Sequence variants of a nanobody designed against FAD synthase

The target was FAD synthase from Pseudonocardiaceae, or possibly one domain of it. The site combined a largely nonpolar patch on the target's strands with neighboring helix and loop residues, many of them charged.

Target sequence: MPNGLREARPVLRAGTGSAATVVDVSRVLPRPRIVAIGTFDGVHRGHRLVVEGCDTVLTFHPHPRAVLAPGERSSVLTDRTRQLRRLASLGVSEVVVVPFDAAWARVPAAEFVDRVLVDRLSAEHVCVGANFRFGAQGAGSPQTLAADGRFGTSVVPLLVDAGEPVSSSRIRVLIDSGDVEQAAGLLGAPHIQPATRDGDGRLHFAPELAVPRSGDFEVLIDGTPGRWRPAQPPGAGAAGPGAETVEVTFLRPVGASW

Starting nanobody (VHH) sequence: EVQLVESGGGLVQPGGSLTLSCAASGSISNIIRMAWYRQAPGKKRELVAGITSRGRIDYADSVKGRFTISRDNAKNSVYLQMNSLRAEDTAVYYCAVFDMRGGVRRHWGQGTLVTVSS

Computed backbone of the complex, before any changes:
Amino acid sequence: MPNGLREARPVLRAGTGSAATVVDVSRVLPRPRIVAIGTFDGVHRGHRLVVEGCDTVLTFHPHPRAVLAPGERSSVLTDRTRQLRRLASLGVSEVVVVPFDAAWARVPAAEFVDRVLVDRLSAEHVCVGANFRFGAQGAGSPQTLAADGRFGTSVVPLLVDAGEPVSSSRIRVLIDSGDVEQAAGLLGAPHIQPATRDGDGRLHFAPELAVPRSGDFEVLIDGTPGRWRPAQPPGAGAAGPGAETVEVTFLRPVGASW
Amino acid sequence: EVQLVESGGGLVQPGGSLTLSCAASGSISNIIRMAWYRQAPGKKRELVAGITSRGRIDYADSVKGRFTISRDNAKNSVYLQMNSLRAEDTAVYYCAVFDMRGGVRRHWGQGTLVTVSS
């Protein structure tokens, strides 16, 4: 298959149960956990190095940037369902969600460690990327975690591709510009988004989802080959009644002669 | 490469007992945790019991009081004593070892089938 993708090999044998359990941080009971902490939008190749080997993901919803910088657009690489499937394929069985808001944004780093990592999760080991920040004013760092001593800490170096870190921001730029093949390479998986299909066959994507802004694309619609180009203007109207939900896989741009 | 060898599975009557064992070998570094998971047909793989390098133990609620996890650090081995077995314990049981090498790595055994049936 000439698509340039590297897929994580599942460690589980044939069976069902491909999604992780989602639980609010206030409802978890303590047990020893190996915890990856982050937003993990896209579950890209760099995220996989942080998450690989962990049984629990601690994440934040809504995304902290949406709370802290509400006027800035940051498109979503993976909807929640796909994020959970990708995390489960890495062996994650539990996703613990902090319901992030202004009050959580003011929690000091030390209090977050005490109350969430130690008391709620009973973390045995914590994994983070090298650029991870947490706690009020971003005062918490990977060094904050490593110095604590109540759990082990792995600080995973940023994955570099062609001299640049693999990041969700870099992938969003690639998708915006239509370079869906390179984006899939950094994701380590095809770029996939949910859409609704109306009675005319038009695909409508929620405005927060990362999709190409221009161009013409070969896609799969629920596995069936098709073509798609963005509406102009982007984000026009939601699909009406009777629309169906489909999964759109962005394969490649159609050549310039389109 | 890390190799995990499980043994001890088989057919047992309800109320019976089995001991599973798993020996880890190869290029293992800094073991953080050893654990047993199981997967029944049509269900997701679930944690059964885990024991950390610091000796902290956790059990799934469904097995508390019936199963006991232990380990032998000298042999890099982990054991699961299963007592008072029930039909719902029927599953493939997988040994898992978590080690640290740049990040956390999780290693799986091939699995051993436990069937609880009269």

All structures and outcomes were computed rather than measured, with a model's score for the interface standing in for binding. Residues were numbered sequentially along each chain, not by an antibody scheme. Each round made replacements in the baseline, the best binder up to that point.

Round 1 tested R54D+V104S. In CDR2, Arg54 had formed a salt bridge with target Glu124 and a hydrogen bond to the backbone of target Arg150. In CDR3, Val104 had rested on the target patch of Ile34, Gly53, His125 and Cys127. The variant was far inferior by the score and could not be placed reliably. Repulsion from Glu124 and lost nonpolar contact were both plausible causes.

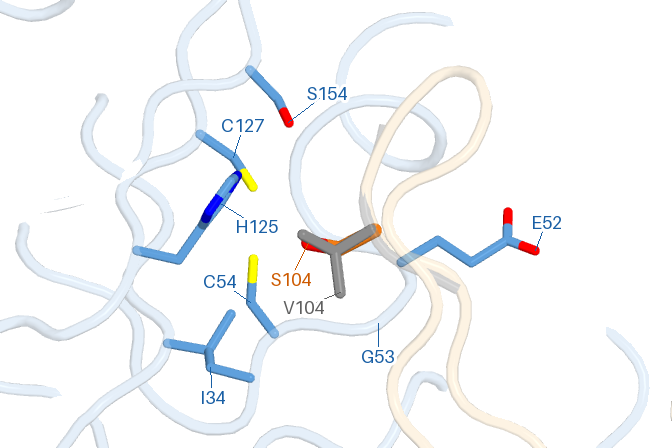
V104S is overlaid on the baseline pose near target Ile34, Gly53, His125 and Cys127, with the old side chain gray, the new one orange and target residues blue. Here and below, any dashes link polar atoms that lie close in one sampled model; the text follows the consensus of the predictions, so the two can differ.

Round 2 introduced R106F in CDR3, where the arginine had lain against target Gly53, Asp55 and Gly91 and hydrogen-bonded to the backbone of Cys54 and Gly91. By the score, this design was far inferior. Its pose was uncertain, but a phenyl ring cannot donate those hydrogen bonds, which probably contributed.

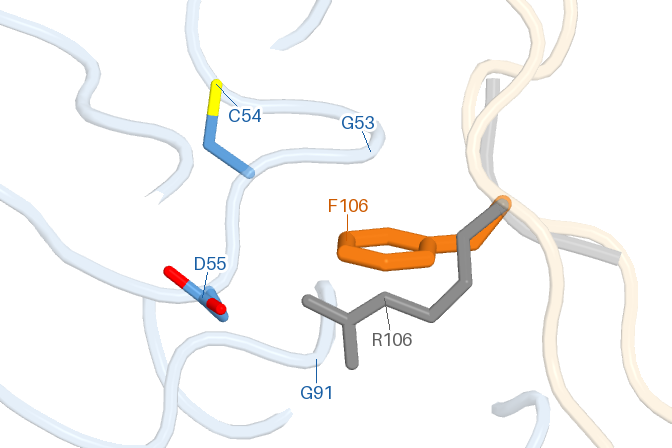
R106F is overlaid on the baseline pose beside target Gly53, Cys54, Asp55 and Gly91.

In round 3, R54D+V104G again changed the binder residues facing target Glu124 and the nonpolar patch. The result was far inferior to the baseline, with no dependable pose. Glycine offered no side chain to cover the patch, although its effect could not be separated from the charge reversal.

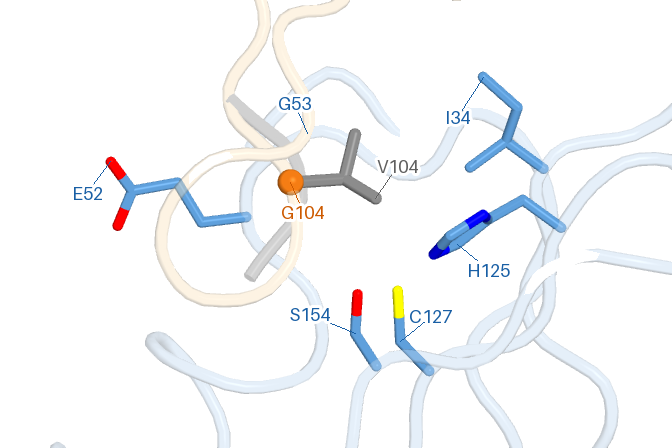
V104G is overlaid on the baseline pose among target Ile34, Gly53, His125 and Cys127.

Round 4 made I32H+M100N, replacing CDR1 and CDR3 residues that had both touched target His125. The pair was inferior by the score, and its contacts could not be established. More polar side chains may have covered the target's histidine ring less well, but neither replacement was tested alone.

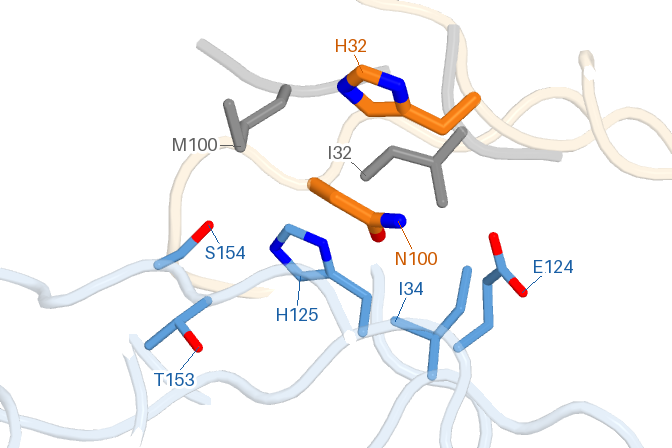
I32H+M100N is overlaid on the baseline pose near target Ile34, His125 and Ser154.

Round 5 examined G103Q+V104K. Binder Gly103 had only grazed target Ser154, while its neighbor Val104 covered the nonpolar patch. This variant proved inferior and had no well-defined pose. The cost of burying a charged lysine on that patch was a likely reason; the glutamine's contribution was unknown.

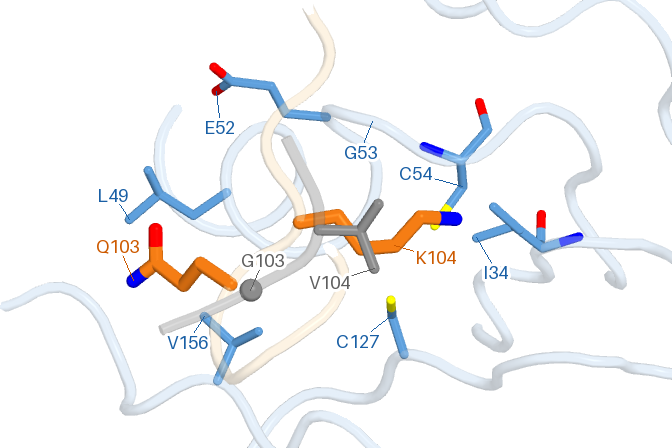
G103Q+V104K is overlaid on the baseline pose near target Ile34, Leu49, Glu52 and Cys127.

Round 6 applied T52H+G102W. Binder Thr52 had contacted target Glu124, and binder Gly102 had brushed target Ser154, Val155 and Val156. The score rated the combination far inferior, and no reliable complex emerged. Tryptophan may have crowded the CDR3 turn, or histidine may have suited its surroundings poorly.

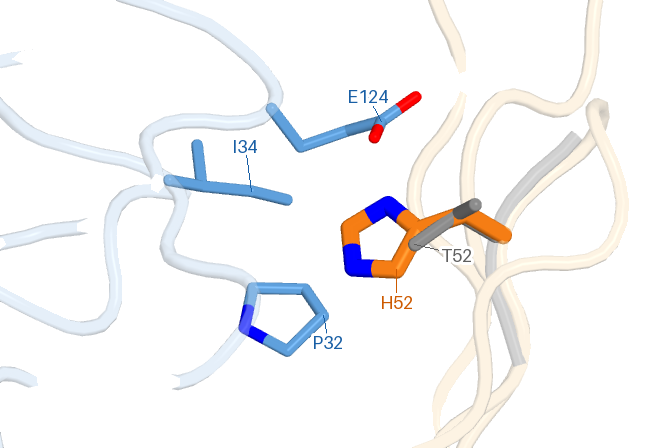
T52H is overlaid on the baseline pose beside target Pro32, Ile34 and Glu124.

In round 7, T52H+D58L replaced the same threonine along with binder Asp58, which had sat against target Arg31 and Pro32. The design was far inferior by the score, with its placement unresolved. Removing an acid beside Arg31 may have been costly, although the histidine shared with round 6 was also a possible cause.

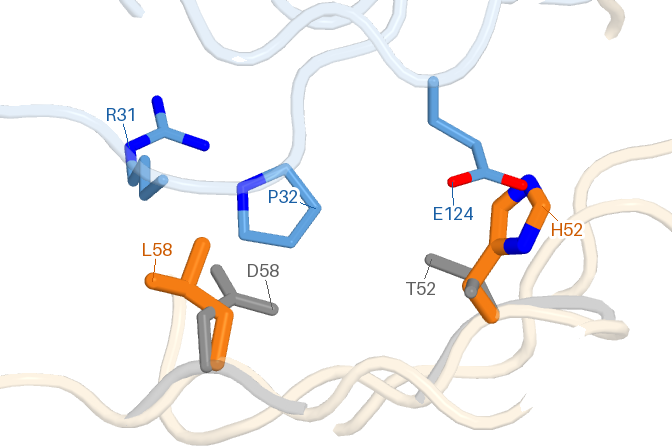
T52H+D58L is overlaid on the baseline pose near target Arg31, Pro32 and Glu124.

Round 8 tested G103R, at the glycine that had made only marginal contact with target Ser154. This variant was far superior by the score and became the baseline. The pose shifted, and binder Arg103 lay against target Leu49 and formed a salt bridge with target Glu52. Arginine probably suited the position because its long stem could reach the leucine while its charged tip paired with the acid.

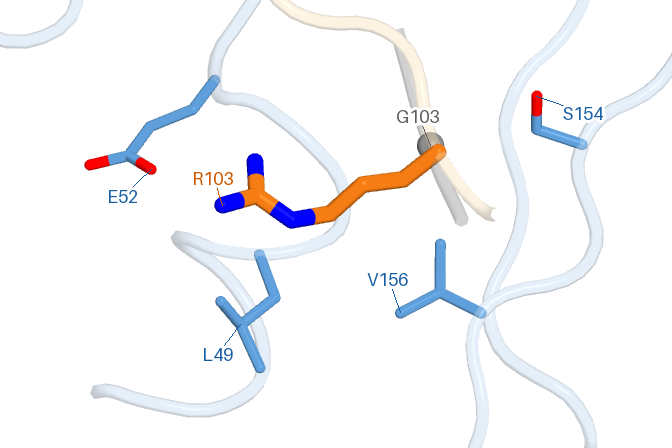
G103R is shown with target Leu49, Glu52, Ser154 and Val156.

Round 9 introduced R106Q, where the arginine had hydrogen-bonded to the backbone of target Cys54 and Gly91. The outcome was inferior to the baseline. In an altered pose, binder Gln106 touched target Gly53 and bonded to its backbone instead, while binder Arg103 lost contact with target Leu49. The shorter, neutral side chain apparently made an incomplete substitute.

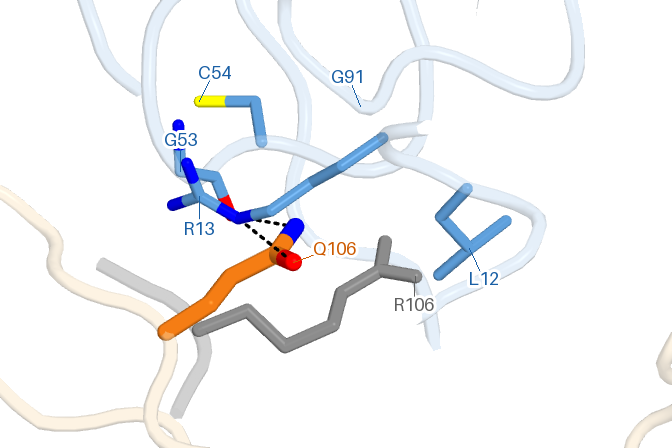
R106Q is shown near target Gly53, Cys54 and Gly91, with the earlier binder overlaid on the new pose.

Round 10 made V104I, adding one carbon to the residue seated on target Ile34, Gly53, His125 and Cys127. By the score, the replacement was inferior. The binder moved, and its Ile104 kept those contacts except the one with Ile34. This suggested that shape mattered here as well as nonpolar character.

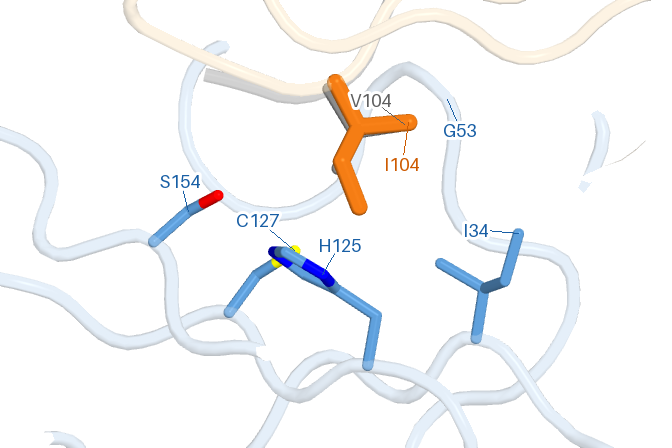
V104I is shown among target Ile34, Gly53, His125 and Cys127.

In round 11, V104S alone replaced the valine on that same patch. The design was far inferior by the score and yielded no trustworthy pose. With no accompanying change, the loss could be assigned to the serine, which was probably too small and polar for this surface.

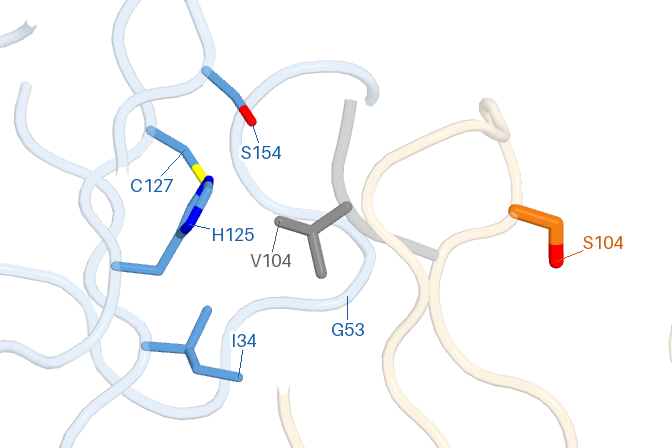
V104S is overlaid on the baseline pose among target Ile34, Gly53, His125 and Cys127.

Round 12 examined Y59Q+D99V, in CDR2 and CDR3, where neither original residue had touched the target consistently. The pair was superior by the score and joined G103R in the baseline. Neither new residue made a stable contact; the pose shifted, and binder Arg106 lost its hydrogen bond to target Cys54. The contacts did not explain the gain.

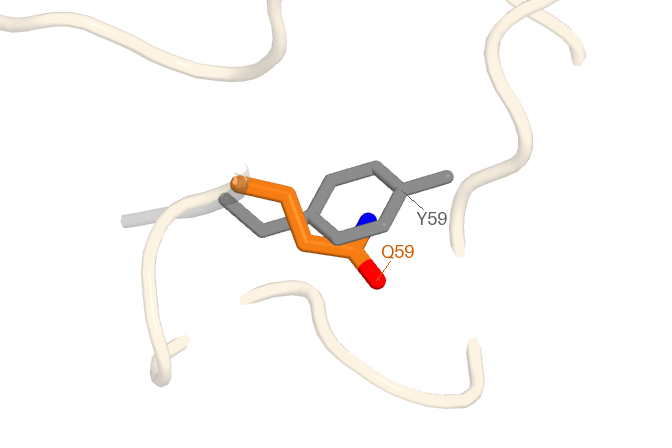
Y59Q is shown with no target residue close enough to be drawn.

Round 13 applied R56K+V104H. Binder Arg56 had touched target Pro32, hydrogen-bonded to Ser122 and the backbone of Ser122 and Ala123, and formed a salt bridge with Glu124. Binder Val104 had still covered the nonpolar patch. The variant was far inferior. In the changed pose, Lys56 kept the salt bridge but not the hydrogen bonds, and His104 merely skimmed target Glu52. Binder Arg103 lost both its partners, and binder Ile32 parted from target Ile34. These losses apparently outweighed new hydrogen bonds from binder Met100 to target Ser154 and from binder Arg105 to target Leu49 and Val50.

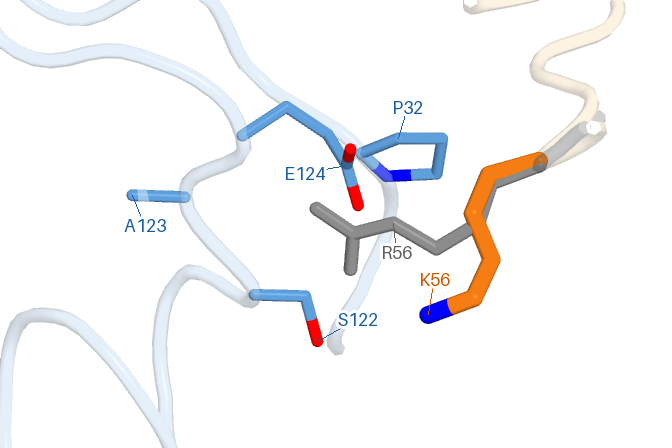
R56K is shown beside target Pro32, Ser122, Ala123 and Glu124.

Round 14 tested T52Y+M100D. In the baseline, binder Thr52 had touched and hydrogen-bonded to target Glu124, and binder Met100 had leaned on target Ser154. The score placed this design as superior, and both replacements were carried forward. Tyr52 spread across target Pro32, Arg33, Ile34 and Glu124 and hydrogen-bonded to the Pro32 backbone. Asp100 met target His125 and hydrogen-bonded to Ser154. The accompanying shift cost binder Arg54, Arg56 and Asp58 some contacts and brought Asp58 near the like-charged target Asp55. Broader aromatic packing and the new hydrogen bonds likely more than compensated, though neither replacement could be credited alone.

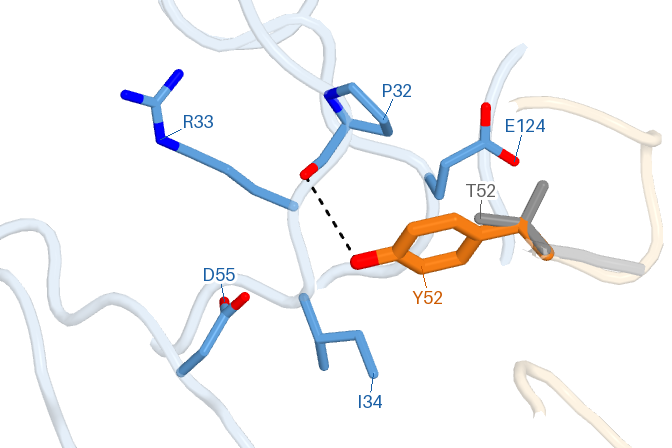
T52Y is shown with target Pro32, Arg33, Ile34, Asp55 and Glu124.

Round 15 introduced R54I+G102P. Binder Arg54 had hydrogen-bonded to the backbone of target Arg150, and binder Gly102 had lightly touched the target from Ser154 to Pro157. The result was far inferior by the score. Ile54 scarcely reached target Glu124, and Pro102 only grazed target Ser154. As the pose moved, binder Tyr52 lost its packing against target Arg33, as did binder Arg56 against target Ser122. The missing hydrogen bond, a stiffened CDR3 turn or both may have been responsible.

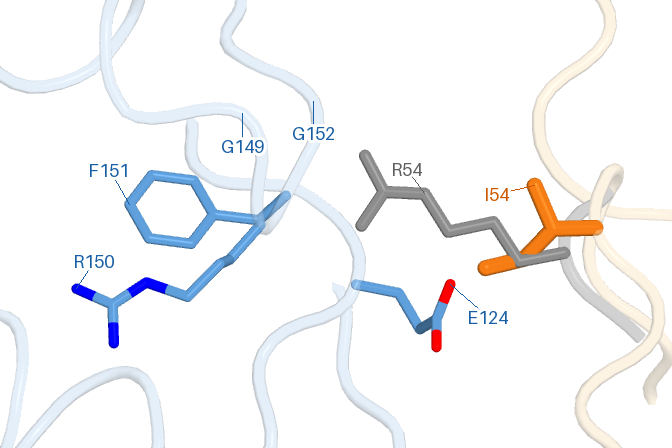
R54I is shown near target Glu124, Gly149, Arg150 and Phe151.

The best design overall came from round 14 and carried T52Y+Y59Q+D99V+M100D+G103R. It was far superior to the start by the score, and its interface was predicted with confidence.

Final sequence: EVQLVESGGGLVQPGGSLTLSCAASGSISNIIRMAWYRQAPGKKRELVAGIYSRGRIDQADSVKGRFTISRDNAKNSVYLQMNSLRAEDTAVYYCAVFVDRGRVRRHWGQGTLVTVSS

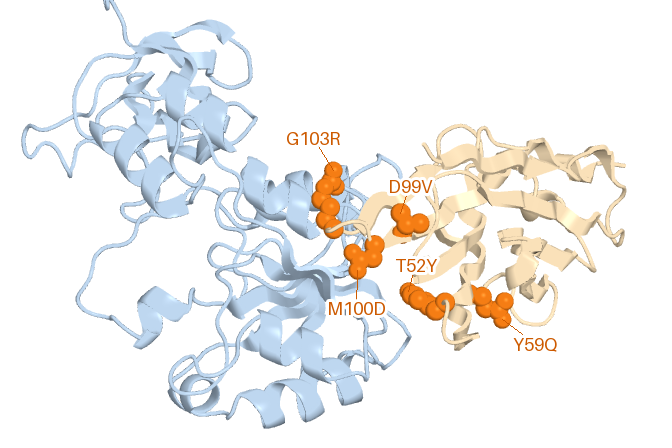
The final complex is shown with the target pale blue, the binder pale orange and the side chains that differ from the start as orange spheres.

Overall, the predictions favored a closely fitted nonpolar center surrounded by charged and hydrogen-bonding residues. Binder Ile32, Phe98 and Val104 together covered target Ile34, Gly53, His125 and Cys127, with valine preferred at 104 over both isoleucine and serine. The clearest single gain came from a long, positive side chain at binder position 103, reaching target Leu49 and Glu52. Around the center, binder Arg33, Arg56 and Asp58 paired with target Asp55, Glu124 and Arg31, respectively, and binder Arg54 bonded to the target backbone. Binder Tyr52 and Asp100, which supplied aromatic packing and hydrogen bonds, were supported only as a pair, as were the noncontacting Gln59 and Val99.

The predictions disfavored changing the size or polarity of binder Val104. They also disfavored phenylalanine or glutamine in place of binder Arg106, although that arginine was not among the final design's main contacts. On the weaker evidence of paired replacements, they argued against giving up the binder's Ile32, Arg54, Arg56, Asp58 or Gly102, and against histidine at position 52.